# Side-chain swaps in a minibinder against an archaeal tRNA-intron lyase

Target, an archaeal tRNA-intron lyase: MEESVAAEQTSQAFEGSLVDGTVVVTDKGRFGELTESGYGTVKEDRLLLRDYEALYLLYSKKLVLKDGEGREVGFEALSESSQRAARDAWTKFMIYRDLRSRGYVVREGFGFGTDLRVYERGDYPKKPAKYVVFALDEGIEKGVQDLQKSVREMAKMGKEAIIAVIERRGEVIYYKVSKARF

Starting binder: QKDLSFVIESLDSNKHSSSSRLPISKLLPALLPMISGDSPEPKVIHLIDDGRTYELKAENLKELREILEEFKKSKDKEEAIRKFLEVLDRV

Folding the sequences together gives this model.
Amino acid sequence: MEESVAAEQTSQAFEGSLVDGTVVVTDKGRFGELTESGYGTVKEDRLLLRDYEALYLLYSKKLVLKDGEGREVGFEALSESSQRAARDAWTKFMIYRDLRSRGYVVREGFGFGTDLRVYERGDYPKKPAKYVVFALDEGIEKGVQDLQKSVREMAKMGKEAIIAVIERRGEVIYYKVSKARF
Amino acid sequence: QKDLSFVIESLDSNKHSSSSRLPISKLLPALLPMISGDSPEPKVIHLIDDGRTYELKAENLKELREILEEFKKSKDKEEAIRKFLEVLDRV
């Protein structure tokens, strides 16, 4: 029984702790399984997950998360916490989930209003990210100057700039931004 | 006479039912400021969606902003989208 289940679950759910709003993976011998697929950042011998990374792993049942008192933290609880901490947390998660479900490796963006960077299928980690994604939401007024600058800077680095919007039923629509001159 | 233009192209042309609901309320507030001012960069944005090309230019900025405000207040979003797209088609 365990052997059959263990063979199918040799990639058992990872264990994590929620510490002061930060998700930390506690399976130290298994960090490579996550980092090789582009999840998380190793800092001082700890693997830290972004909220959308942790949410996705909870959503796909690949993470078990506990708080400082040992109580399980489910997807809904973490999602509510993330949305209280950042207005755009849900928008970023939905775009992150959509891209991951399409087989892309997705990591934190470069700043300047870039929300996510995206690797072409098969490129991570050997080749650099090809795309940068700008997530549009009702509160995007603050990012207007950043978007213009980011498109310019990404073009200099050879990155394709992508605008992602979520329409009312949760479907994500992608637009490619290209430069042209006449 | 080399003017910068942005081309913004929908990447999923096989989602026609969803693309009939161009996300005007999210997309335009991000794009219109780019073409505003005395020397806008870019000078024009070519928005390509559902096989159609629309132009956002400084010359039409006031009209486009008025339409966006009307769209935000409209109870019938589908009709407002059609009116908005008709204006973009002529721009």

All complexes were modeled, and the binding outcomes drawn from them were predictions, not measurements.

## 1. Positions 18 and 26

With serine 18 to threonine and lysine 26 to valine, the binder was predicted to bind far less readily than the starting design. Binder Ser18 had hydrogen-bonded to target Glu171, while Lys26 had rested on target Val165 and bonded to the Ile166 backbone. The mutant could not be placed reliably, so the cause remained unclear, and both swaps were dropped.

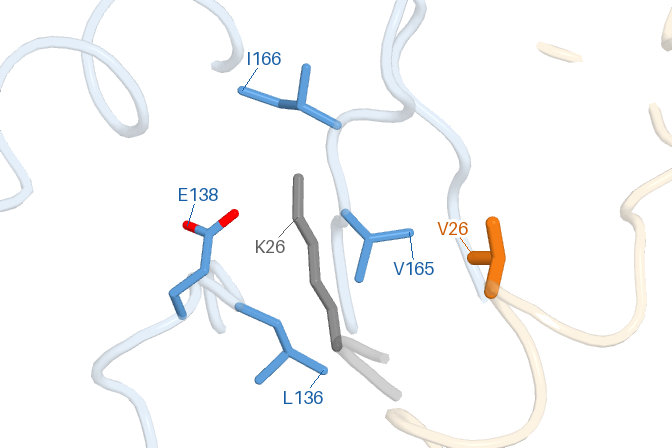
Lysine 26 to valine, overlaid on the earlier pose, with the old side chain gray, the new one orange and target Leu136, Glu138, Val165 and Ile166 blue. Here and below, any dashes link polar atoms that lie close in one sampled model; the description keeps to bonds found in a majority of the models.

## 2. Positions 13 and 26

Following serine 13 to proline and lysine 26 to alanine, predicted affinity increased, and this mutant became the running best. Binder position 13 made no lasting target contact in either form. Ala26 gave up the lysine's contacts and only grazed target Ile173 and Tyr175.

The binder shifted, bringing its Pro29 against target Glu138 and Val165 and moving its Ala30 from target Leu136 to Tyr175, while some packing on target Val144 and Leu147 was lost. The smaller side chain may have let the first helix settle differently, although a stiffer loop at binder Pro13 could also have contributed.

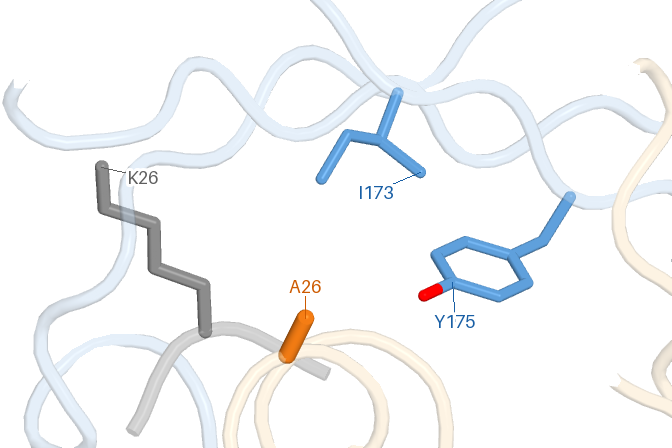
Lysine 26 to alanine near target Ile173 and Tyr175, with the old binder overlaid on the new pose.

## 3. Positions 9 and 68

The mutant carrying glutamate 9 to threonine and leucine 68 to isoleucine lost much of its predicted affinity and was discarded. Binder Thr9 kept the backbone hydrogen bond to target Lys176, but Ile68, in the second helix, lost the leucine's contact with target Val144. Isoleucine branches closer to the backbone and may have fitted less well, though its effect was not isolated.

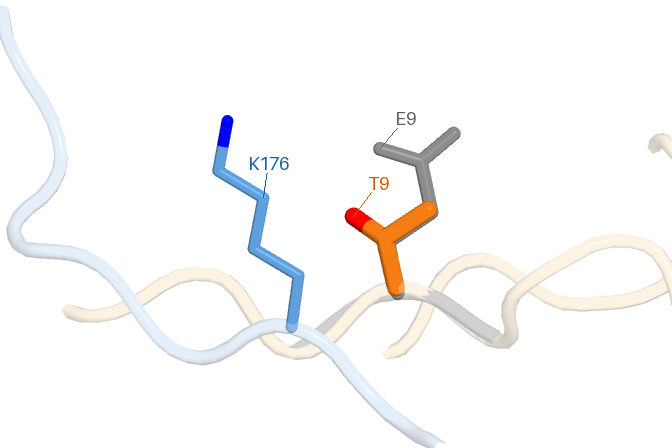
Glutamate 9 to threonine beside target Lys176.

## 4. Positions 15 and 34

Computed affinity after lysine 15 to arginine and methionine 34 to tyrosine turned out far lower, and the running best stood. Binder Lys15 had formed a salt bridge with target Glu171 while lying near the like-charged Arg102. Binder Met34 had nestled against target Gln148, Val151 and Val177. A rigid, polar-tipped ring may have suited that largely nonpolar patch poorly, but the mutant gave no dependable pose to confirm this.

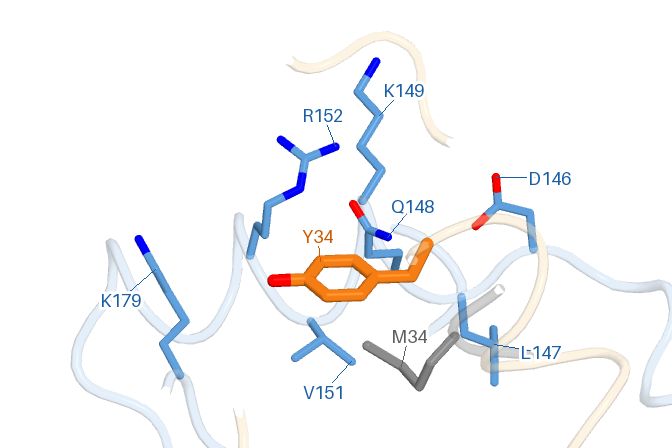
Methionine 34 to tyrosine, overlaid on the earlier pose, near target Leu147, Gln148 and Val151.

## 5. Positions 9, 36 and 39

Given glutamate 9 to aspartate, serine 36 to glycine and serine 39 to arginine, the binder was expected to bind far less readily, and the swaps were not kept. In the loop after the binder's first helix, Ser36 had hydrogen-bonded to the target Gln145 backbone, and Ser39 to target Asp146. Removing these hydroxyls plausibly loosened the loop, but the mutant's placement was too uncertain to show it.

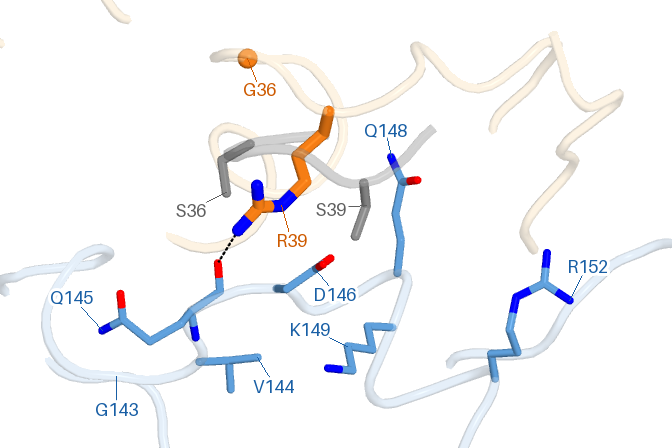
Serine 39 to arginine and serine 36 to glycine near target Gln145, Asp146 and Gln148.

## 6. Positions 9, 10 and 39

Following glutamate 9 to glutamine, serine 10 to alanine and serine 39 to proline, modeled affinity fell far below that of the running best, which was retained. Binder Gln9 and Ala10 preserved the contacts with target Lys176 and Tyr175. Binder Pro39 lost its hold on target Asp146 and Gln148, and backbone bonds from binder Asp38 and Pro33 also vanished. Proline has neither a hydroxyl nor a backbone NH to donate, which made the loop swap a likely contributor.

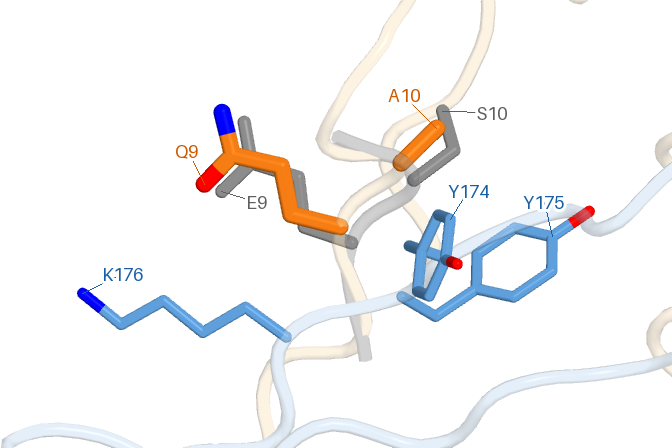
Glutamate 9 to glutamine and serine 10 to alanine alongside target Tyr174, Tyr175 and Lys176.

## 7. Positions 11 and 39

The mutant with leucine 11 to lysine and serine 39 to methionine showed a large decrease in predicted affinity and was set aside. Binder Leu11 had paired with the target Tyr174 backbone and leaned on Tyr174 and Lys176, where another positive charge might have been repelled. Binder Met39 also lacked a hydroxyl for target Asp146. Without a trustworthy pose, both explanations remained conjecture.

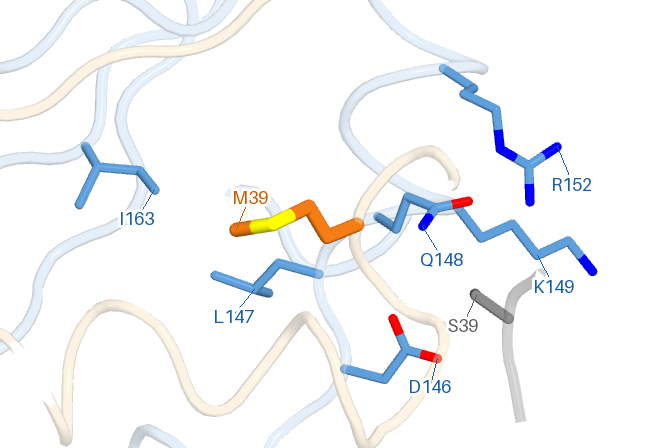
Serine 39 to methionine, overlaid on the earlier pose, near target Asp146 and Gln148.

## 8. Positions 1, 33 and 36

Predicted affinity after glutamine 1 to glutamate, proline 33 to methionine and serine 36 to histidine turned out lower, so none was carried forward. Binder Glu1 lost a marginal contact with target Phe182. Binder Met33 reached target Leu136, Lys142 and Leu147 but lacked the proline's backbone bond to Leu147. Binder His36 touched target Val144 instead of bonding to Gln145. The added packing apparently did not repay the lost hydrogen bonds and the loss of binder Pro29's contacts.

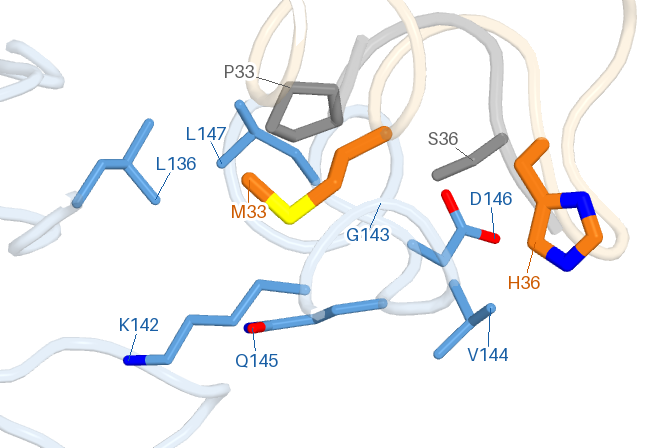
Proline 33 to methionine and serine 36 to histidine among target Leu136, Lys142, Val144, Gln145 and Leu147.

## 9. Positions 27 and 32

With leucine 27 to phenylalanine and leucine 32 to glutamine, the binder was predicted to bind far less readily, and the running best stood. Binder Phe27 still met target Tyr175, but polar Gln32 lost the leucine's contact with target Ile140. Binder Pro29 and Ala30 also lost packing, suggesting that added bulk, added polarity or both unsettled the first helix.

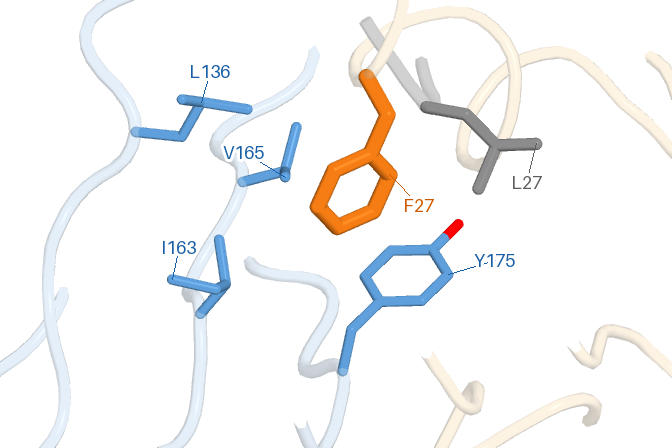
Leucine 27 to phenylalanine near target Leu136, Ile163, Val165 and Tyr175.

## 10. Positions 37 and 81

Following glycine 37 to alanine and isoleucine 81 to leucine, computed affinity decreased sharply relative to the running best, and both swaps were dropped. Binder Gly37 and Ile81 had only brushed target Asp146 and Ile140, respectively, and their replacements made no stable contact. These small losses did not explain so large a drop. The loop may have needed glycine's flexibility, since nearby binder Pro33 lost its backbone bond to target Leu147.

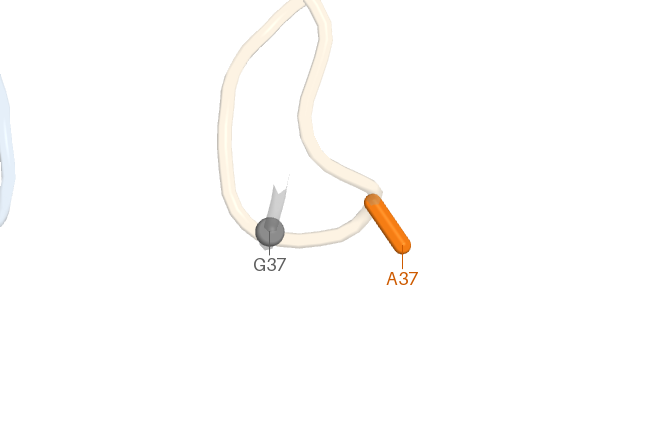
Glycine 37 to alanine, with the old binder overlaid on the new pose and no target residue near enough to draw.

## 11. Positions 7, 12 and 44

The mutant combining valine 7 to isoleucine, aspartate 12 to threonine and valine 44 to arginine gained predicted affinity and became the running best. Binder Ile7 kept its backbone bond to target Ser178 and added packing against Ala180 and Phe182. From the binder's second strand, Arg44 also reached target Phe182, which valine had not. Binder Thr12 made no persistent contact, and Lys15 no longer lay close to target Arg102. Longer side chains covering the aromatic ring offered a plausible explanation, although no swap was tested alone.

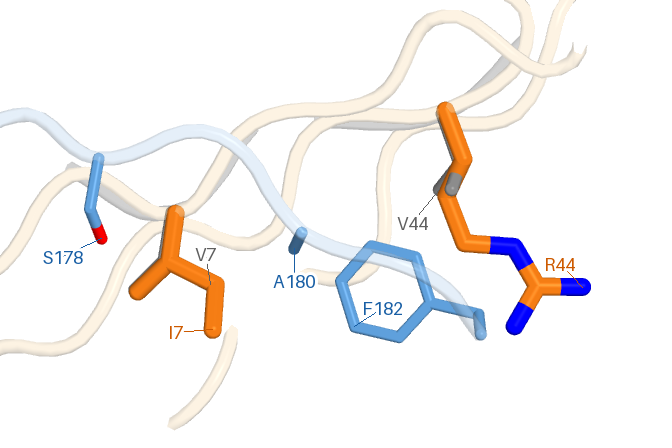
Valine 7 to isoleucine and valine 44 to arginine beside target Ser178, Ala180 and Phe182.

## 12. Positions 4, 34 and 36

Modeled affinity after leucine 4 to asparagine, methionine 34 to leucine and serine 36 to glutamate turned out lower, and the mutant was discarded. Binder Asn4 gained a hydrogen bond to target Gln148. However, binder Leu34 touched target Leu147 in place of Val151, and Glu36 lost the serine's bonds to the target backbone at Val144 and Gln145. The losses seemingly outweighed the gain.

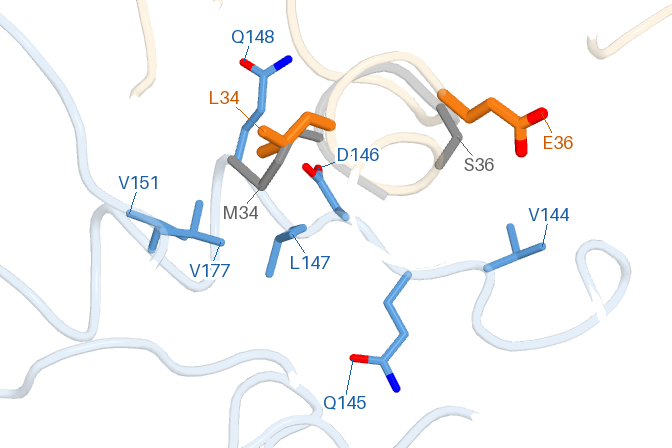
Methionine 34 to leucine and serine 36 to glutamate near target Val144, Gln145, Leu147, Gln148 and Val151.

## 13. Positions 2 and 34

Given lysine 2 to asparagine and methionine 34 to leucine, the binder was expected to bind far less readily, leaving the running best unchanged. Binder position 2 had no steady contact before or after. Binder Leu34 again kept target Gln148 and Val177 but missed Val151, and binder Phe6, Leu22 and Ala26 lost contacts, as they had in the previous mutant. The repetition suggested that methionine's longer reach mattered, without excluding a cost from Asn2.

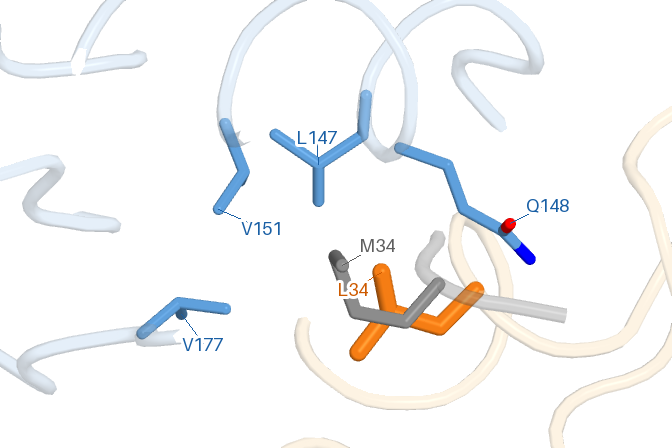
Methionine 34 to leucine among target Leu147, Gln148, Val151 and Val177.

## 14. Positions 10, 23 and 25

Following serine 10 to asparagine, proline 23 to arginine and serine 25 to alanine, predicted affinity decreased, and the running best was retained. Binder Asn10 stayed against target Tyr175, Arg23 reached target Ile173, and binder Ala25 remained out of steady contact. The pose shifted, separating binder Phe6 from target Arg152 and binder Ile7 from target Phe182, which may have cost more than the new contacts supplied.

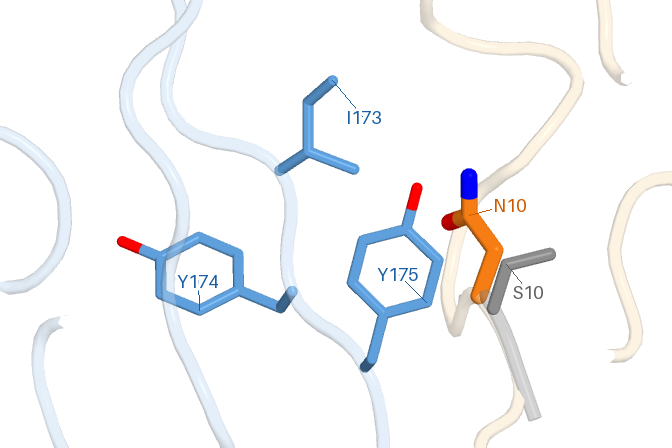
Serine 10 to asparagine beside target Ile173, Tyr174 and Tyr175.

## 15. Positions 24, 26 and 38

The mutant with isoleucine 24 to leucine, alanine 26 to proline and aspartate 38 to glycine had greatly decreased predicted affinity and was not kept. Binder position 24 remained outside the interface. Binder Pro26 touched target Val165 but lost the alanine's backbone bond to target Tyr175, while binder Gly38 no longer bonded to target Asp146. A constrained helix backbone and a slacker loop could each have contributed.

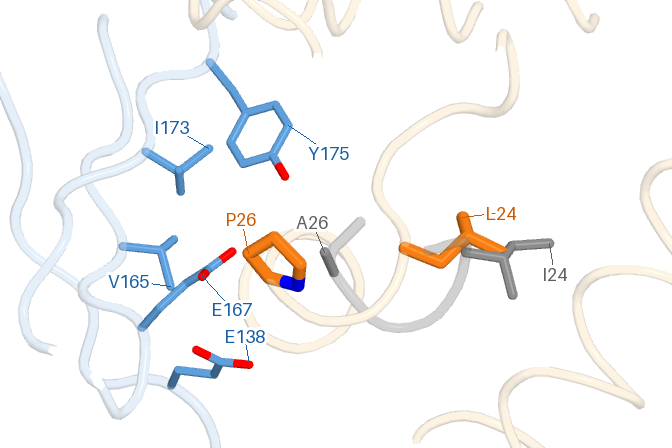
Alanine 26 to proline and isoleucine 24 to leucine near target Val165, Ile173 and Tyr175.

## The final design and what the predictions favored

Mutant 11 was the best overall, with predicted binding far better than at the start. It carried Ile7, Thr12, Pro13, Ala26 and Arg44.

Final binder: QKDLSFIIESLTPNKHSSSSRLPISALLPALLPMISGDSPEPKRIHLIDDGRTYELKAENLKELREILEEFKKSKDKEEAIRKFLEVLDRV

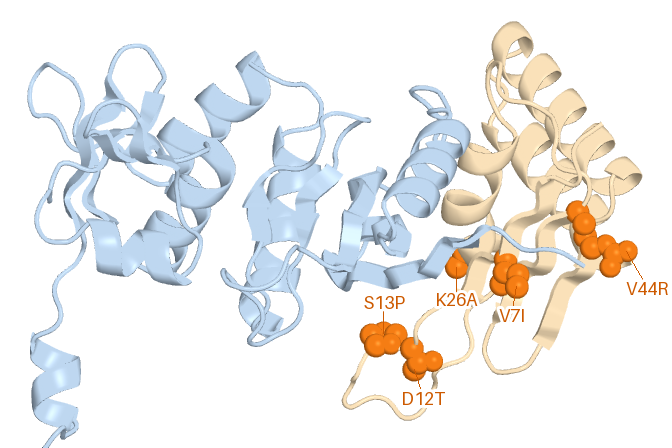
The final complex, with the target pale blue, the binder pale orange and side chains changed from the start as orange spheres.

The predictions favored a binder whose Ser5, Ile7, Glu9 and Leu11 paired backbone to backbone with target Ala180, Ser178, Lys176 and Tyr174, with side chains at binder positions 7 and 44 long enough to cover target Phe182. In the binder's first helix, they favored a small alanine at 26, nonpolar residues at 29, 30, 32 and 33, and a flexible methionine at 34 reaching target Val151. In the following loop, they favored Ser36, Asp38 and Ser39 hydrogen-bonding to target Val144 through Asp146, with glycine kept at binder position 37.

Because swaps always came in groups, the changes to avoid were inferred. Lower predicted affinity accompanied valine or proline at binder position 26, leucine or tyrosine at 34, lysine at 11, glutamine at 32 and every tested replacement of Glu9, Ser36 or Ser39. The models favored adding packing around the paired strand while preserving the loop's hydrogen bonds.